Q: A lone methionine sits among the helical residues of this site, which also includes several aspartates and glutamates. The target is a bacterial DUF86 domain-containing protein, and the binder is a nanobody.

Target: MPRDWRIRRSDIIEACERAMGYVKDVDFTAFQADAMRQDAVVRCIEIIGEAARHMPEDARALFPDVSWEDVVGMRNLLAHEYFGVDLTIVWTTVQEDLPALARSLREK

Starting nanobody: EVQLVESGGGLVQTGDSLRLSCAASGSTSRIRSMAWFRQAPGKQRELVARVNGAGITKYADFAKVRFTISRDTAKQTVYLQMSSLRPEDTAVYYCAVVLSYRWYWGQGTQVTVSS

Modelled complex:
Amino acid sequence: MPRDWRIRRSDIIEACERAMGYVKDVDFTAFQADAMRQDAVVRCIEIIGEAARHMPEDARALFPDVSWEDVVGMRNLLAHEYFGVDLTIVWTTVQEDLPALARSLREK
Amino acid sequence: EVQLVESGGGLVQTGDSLRLSCAASGSTSRIRSMAWFRQAPGKQRELVARVNGAGITKYADFAKVRFTISRDTAKQTVYLQMSSLRPEDTAVYYCAVVLSYRWYWGQGTQVTVSS
Repeated sequence: MPRDWRIRRSDIIEACERAMGYVKDVDFTAFQADAMRQDAVVRCIEIIGEAARHMPEDARALFPDVSWEDVVGMRNLLAHEYFGVDLTIVWTTVQEDLPALARSLREK
Repeated sequence: EVQLVESGGGLVQTGDSLRLSCAASGSTSRIRSMAWFRQAPGKQRELVARVNGAGITKYADFAKVRFTISRDTAKQTVYLQMSSLRPEDTAVYYCAVVLSYRWYWGQGTQVTVSS
């Protein structure tokens, strides 16, 4: 019954695409000034982590190059231990990491 | 793009020690973690140990006592010190790094432990 994992995979891909869309035609300076946009992007990243947490082990094995432990913890990886969310890390995640993750998940 | 160069594998006897090393080059600034995996004939690839940028380590149960992972961040090099080697440690050992939430793999180095 692996149909459920395909829903989770789609949730991850769609959240990646939404986050990328929220920063389309936006530079980092504008991103830093827009708390609503920041919150929207972080919410997408929370959705990615939650959906990944529900991926069963046999489905994860279909994507052996994805670091599932890190994807599950993606929201936590946006922050310094003492200083909260780092907007540079959020920005780099959405610009570089989310496109690569979505691409890896589509190829299967 | 990251390239991984492993070294230090070979044929040793039960009880021997061996030190593996792996140098990462290319786009290394965003490497989150470095790790060693191994794959014995007919078995799945399995984590041996990993270390993140803060130096926090994680070991598989079989490795906790006998193996030590360490990282030289300035050289982007990861090491695996293996002690008290046993025939069941025979495997191809792969260096791996996490970049962009993905594992990137070295070509592997053979470790063979004879009885």

How do they meet?

A: Every structure and binding effect here is computed, not measured. With each chain numbered sequentially, the binder's CDR3 lays Tyr101 against that methionine, Met74, and pairs its backbone with target Asp65 and Ser67. Arg30 in CDR1 forms salt bridges with target Glu96 and Asp97, as does Arg50 in CDR2 with Glu69 and Asp70. This design is the first reference.

Q: What do the CDR3 mutations S100G, Y101F and R102L do?

A: Predicted affinity increases, and this mutant becomes the reference. Gly100 gives up a hydrogen bond to target Asp97, while Phe101 keeps the tyrosine's contacts and adds Thr93. Leu102 trades polar bonds with target Asp65 and Ser104 for packing against Val66, Ala100 and Ser104. Nonpolar packing may suit this patch, but no single mutation can be credited.

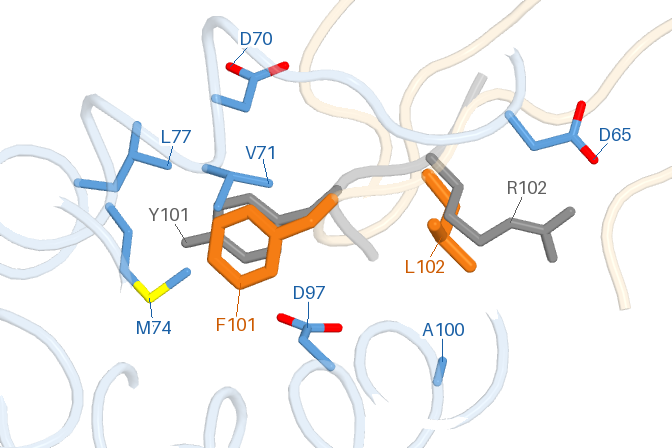
Y101F and R102L, with old side chains gray, new ones orange, and target residues including Met74 and Ala100 blue. Dashes in these pictures mark polar contacts in a single prediction; the description keeps to bonds found in a majority of the models.

Q: What about R32L in CDR1?

A: It ranks lower. In the reference, Arg32 rests on target Leu77 and pairs with Asp97, whereas leucine only grazes Asp70 and Leu77, perhaps lacking the reach and charge.

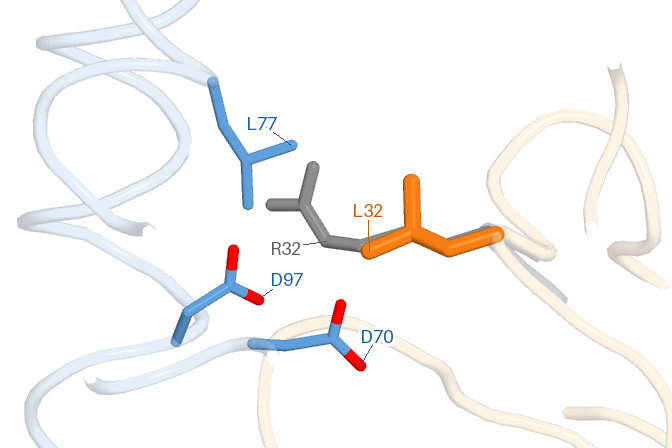
R32L with target Asp70, Leu77 and Asp97.

Q: And V98N, F101K and W103Q, all in CDR3?

A: By the model, this mutant is far less likely to bind, and it cannot be placed reliably. It gives up the valine and tryptophan that cover target Ser67 and the ring against Met74, plausibly too much nonpolar surface to lose.

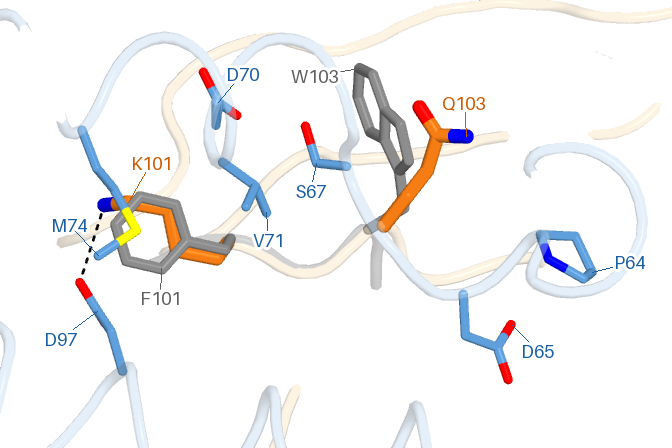
F101K and W103Q with target Asp65, Ser67 and Met74.

Q: How do R32G, G100A and W103F fare?

A: They rank far lower. Gly32 loses target Leu77 and Asp97, and Phe101 loses Thr93. The new alanine touches target Asp97 and Phe103 keeps the backbone bond to Asp65, but these contacts apparently do not compensate.

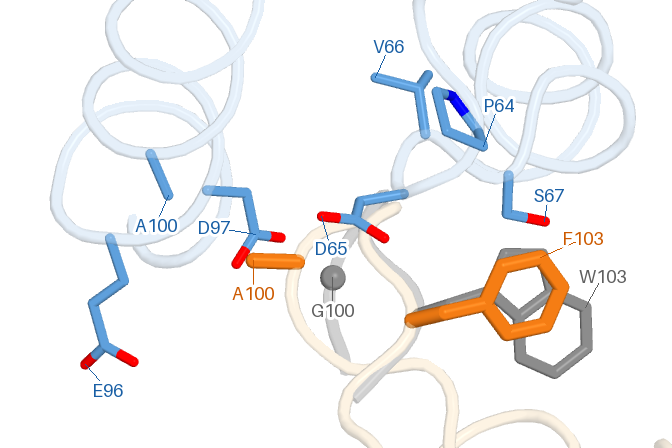
W103F and G100A with target Asp65, Val66 and Asp97.

Q: What if K58F in CDR2 joins G100E and W103N?

A: The set is predicted to be severely damaging, with no dependable bound structure. Binder Lys58 only brushes target Glu69 in the reference. Glutamate near target Asp97 may be repelled, and asparagine may miss tryptophan's packing against Asp65 and Ser67.

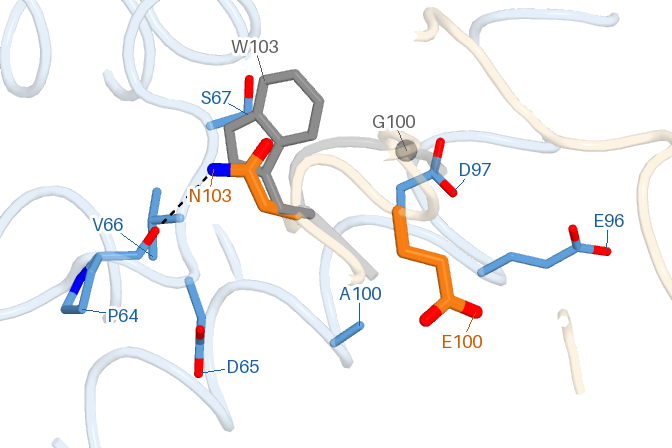
W103N and G100E with target Asp65, Ser67 and Asp97.

Q: And R32I, V98D and F101G?

A: Predicted affinity decreases sharply. Ile32 keeps target Leu77 but cannot pair with Asp97, and Gly101 retains only its backbone bond. Asp98 hydrogen-bonds to target Ser67, yet sits near Asp70, where like charges probably repel.

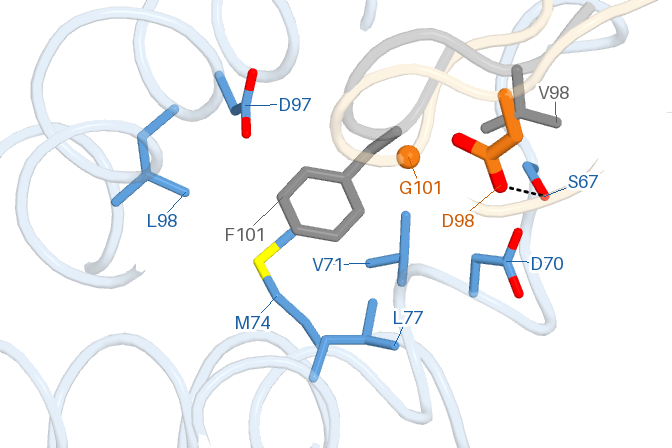
F101G and V98D with target Ser67, Asp70 and Met74.

Q: What comes of R32H, G55A and V98R?

A: They are predicted to be tolerated, ranking about level, and the reference stays. His32 has no lasting contact, nor does either residue at CDR2 position 55. Arg98 swaps packing on target Ser67 for a salt bridge with Asp70, which may offset the loss of Arg32.

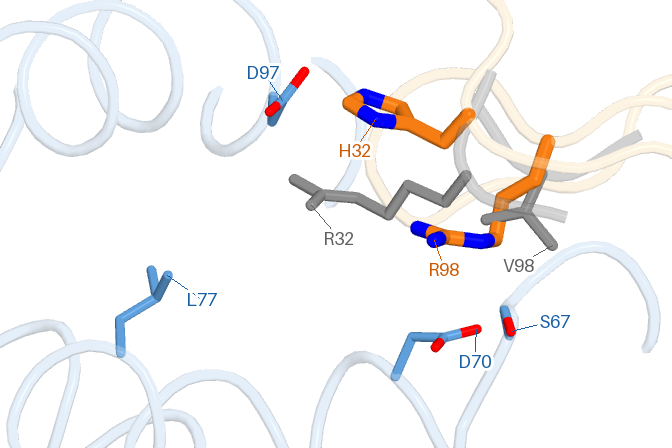
V98R and R32H with target Ser67, Asp70, Leu77 and Asp97.

Q: How about R30Y, F101Y and L102K?

A: This mutant ranks much lower. Tyr30 loses the salt bridges to target Glu96 and Asp97, and Tyr101 lacks the Thr93 contact. Lys102 hydrogen-bonds to target Ser104 but leaves Val66 and Ala100, nonpolar partners that probably suit leucine better.

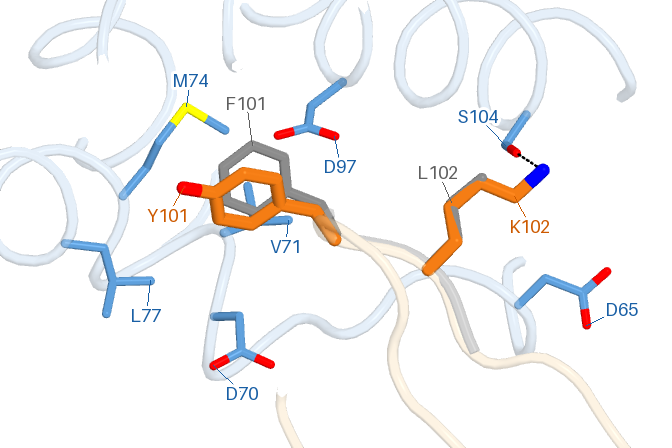
F101Y and L102K with target Asp65, Met74 and Ser104.

Q: And R30L, F101Y and L102V?

A: The model finds binding less likely. Leu30 cannot pair with the target's acids, Arg32 also loses Asp97, and Tyr101 again misses Thr93. The shorter Val102 touches target Asp65 and Ala100 but no longer Val66 or Ser104.

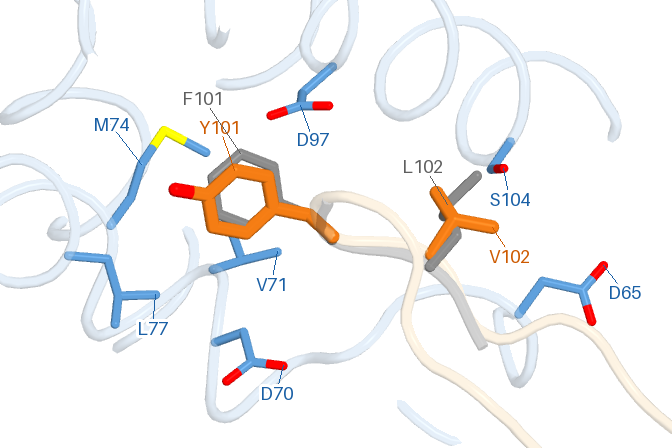
F101Y and L102V with target Asp65, Met74 and Ser104.

Q: What does F101G do alone?

A: It is predicted to be damaging. The backbone bond to target Ser67 survives, but the ring's packing against Val71, Met74, Leu77 and their neighbors disappears, as does Arg32's bridge to Asp97. This suggests the side chain matters beyond the backbone pairing.

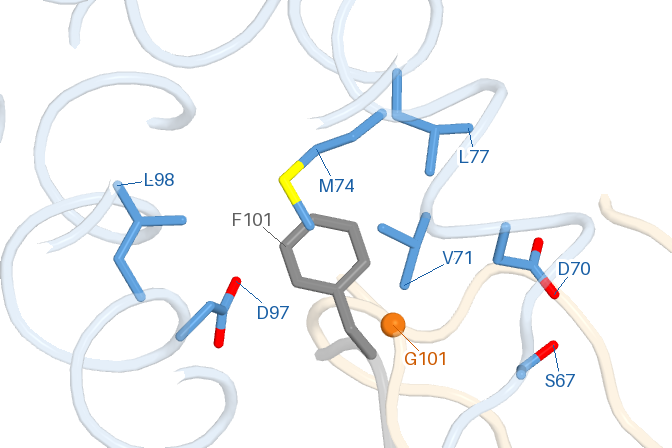
F101G with target Ser67, Val71, Met74 and Leu77.

Q: What about R30F, K58N and G100K?

A: Predicted affinity decreases. Phe30 loses the arginine's salt bridges, while Asn58 still just skims target Glu69. Lys100 settles on target Ala100 as Leu102 loses Ala100 and Ser104, so the two binder residues may compete for space.

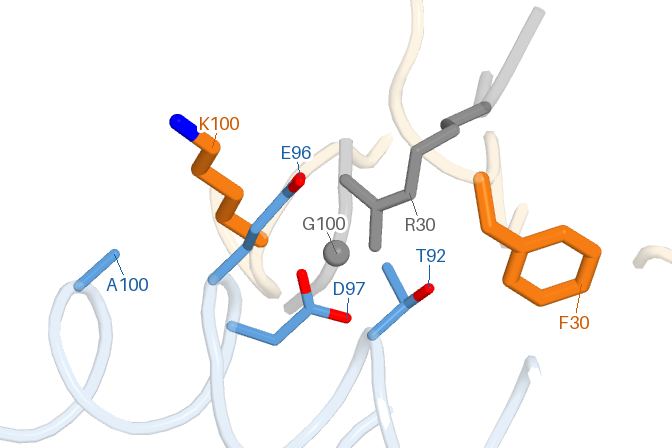
R30F and G100K with target Thr92, Glu96, Asp97 and Ala100.

Q: And N52D in CDR2?

A: It ranks higher and is carried forward into the reference. Neither asparagine nor aspartate makes steady contact with the target here, so direct contacts do not explain the gain.

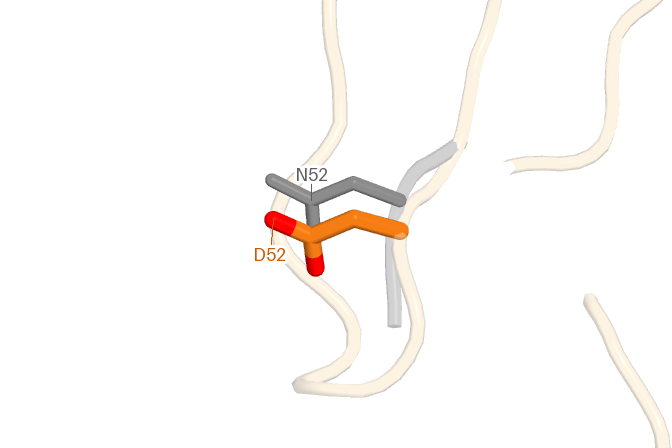
N52D, with no target residue near enough to draw.

Q: What follows from R32M, R50K and V98I?

A: Binding becomes much less likely, by the model. Lys50 keeps target Glu69 but loses Asp70, perhaps because its amine cannot span both acids as arginine's broad guanidinium does. Met32 makes only glancing contact with target Leu77, as does Ile98 with Ser67 and Asp70.

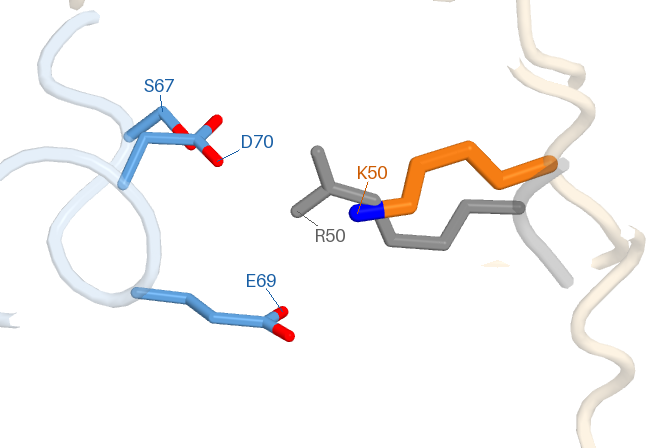
R50K with target Ser67, Glu69 and Asp70.

Q: How do R30L, R50S and L102P compare?

A: They rank far lower, with no trustworthy placement on the target. The arginines that pair with both acidic patches are gone, and proline may distort CDR3 between the residues whose backbones bond to target Ser67 and Asp65.

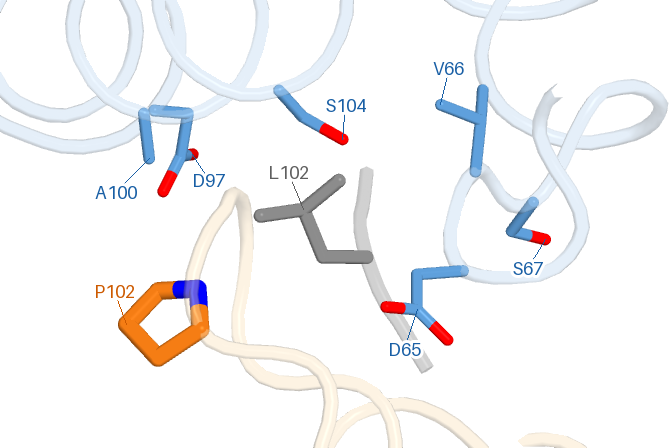
L102P, overlaid on the reference's pose, with target Val66, Ala100 and Ser104.

Q: And R30Q, G100L and L102P?

A: Predicted affinity decreases steeply, and the binding geometry is uncertain. Neutral glutamine cannot replace Arg30's salt bridges, leucine may crowd the loop beside target Asp97, and proline may forfeit Leu102's packing.

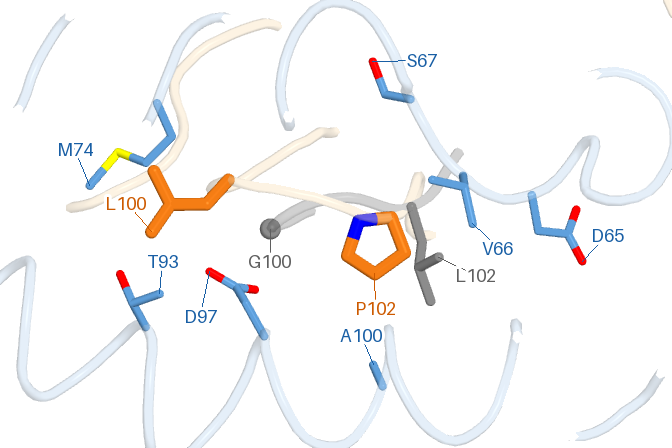
L102P and G100L with target Val66, Asp97 and Ala100.

Q: What about R30Y, G100S and L102V?

A: These are predicted to be highly damaging, leaving no reliable contacts to read. Serine restores the starting residue, so suspicion falls on losing Arg30's charge and Leu102's reach, though the effects cannot be separated.

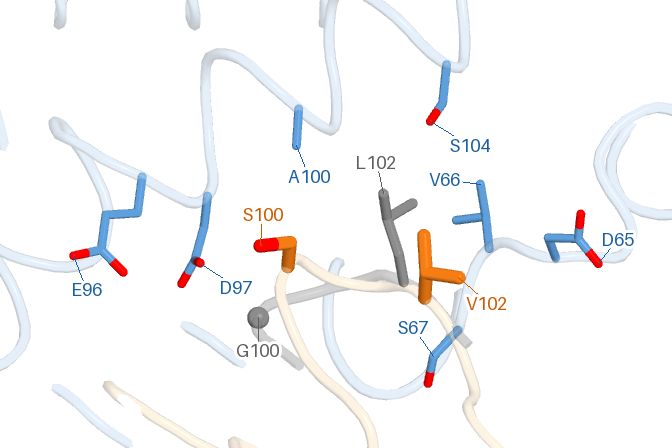
L102V and G100S with target Val66, Asp97 and Ser104.

Q: Which design ranks highest overall?

A: The one carrying N52D, S100G, Y101F and R102L. It ranks far higher than the start, and its interface is predicted with confidence.

Final nanobody: EVQLVESGGGLVQTGDSLRLSCAASGSTSRIRSMAWFRQAPGKQRELVARVDGAGITKYADFAKVRFTISRDTAKQTVYLQMSSLRPEDTAVYYCAVVLGFLWYWGQGTQVTVSS

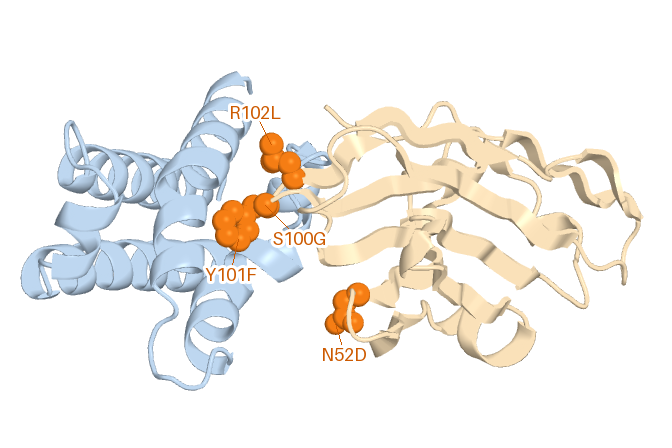
The final complex, with the target pale blue, the binder pale orange, and side chains that differ from the start as orange spheres.

Q: What does this target want from a binder?

A: The predictions favor a nonpolar CDR3 flanked by positive charges. That means Phe101 against target Val71, Met74 and Leu77, Leu102 against Val66 and Ala100, and Trp103 along Asp65 and Ser67, with the backbone pairing intact. They favor arginine at binder position 30 for target Glu96 and Asp97, and at 50 for Glu69 and Asp70. On the binder, Arg32 is preferred to leucine, a small Gly100 seems to fit, and Asp52 helps for unclear reasons.

They disfavor removing the ring at 101 and, judging only from combined mutations, neutralizing Arg30 or Arg50, placing acids beside target Asp70 or Asp97, or putting strongly polar residues or proline at binder positions 101 to 103.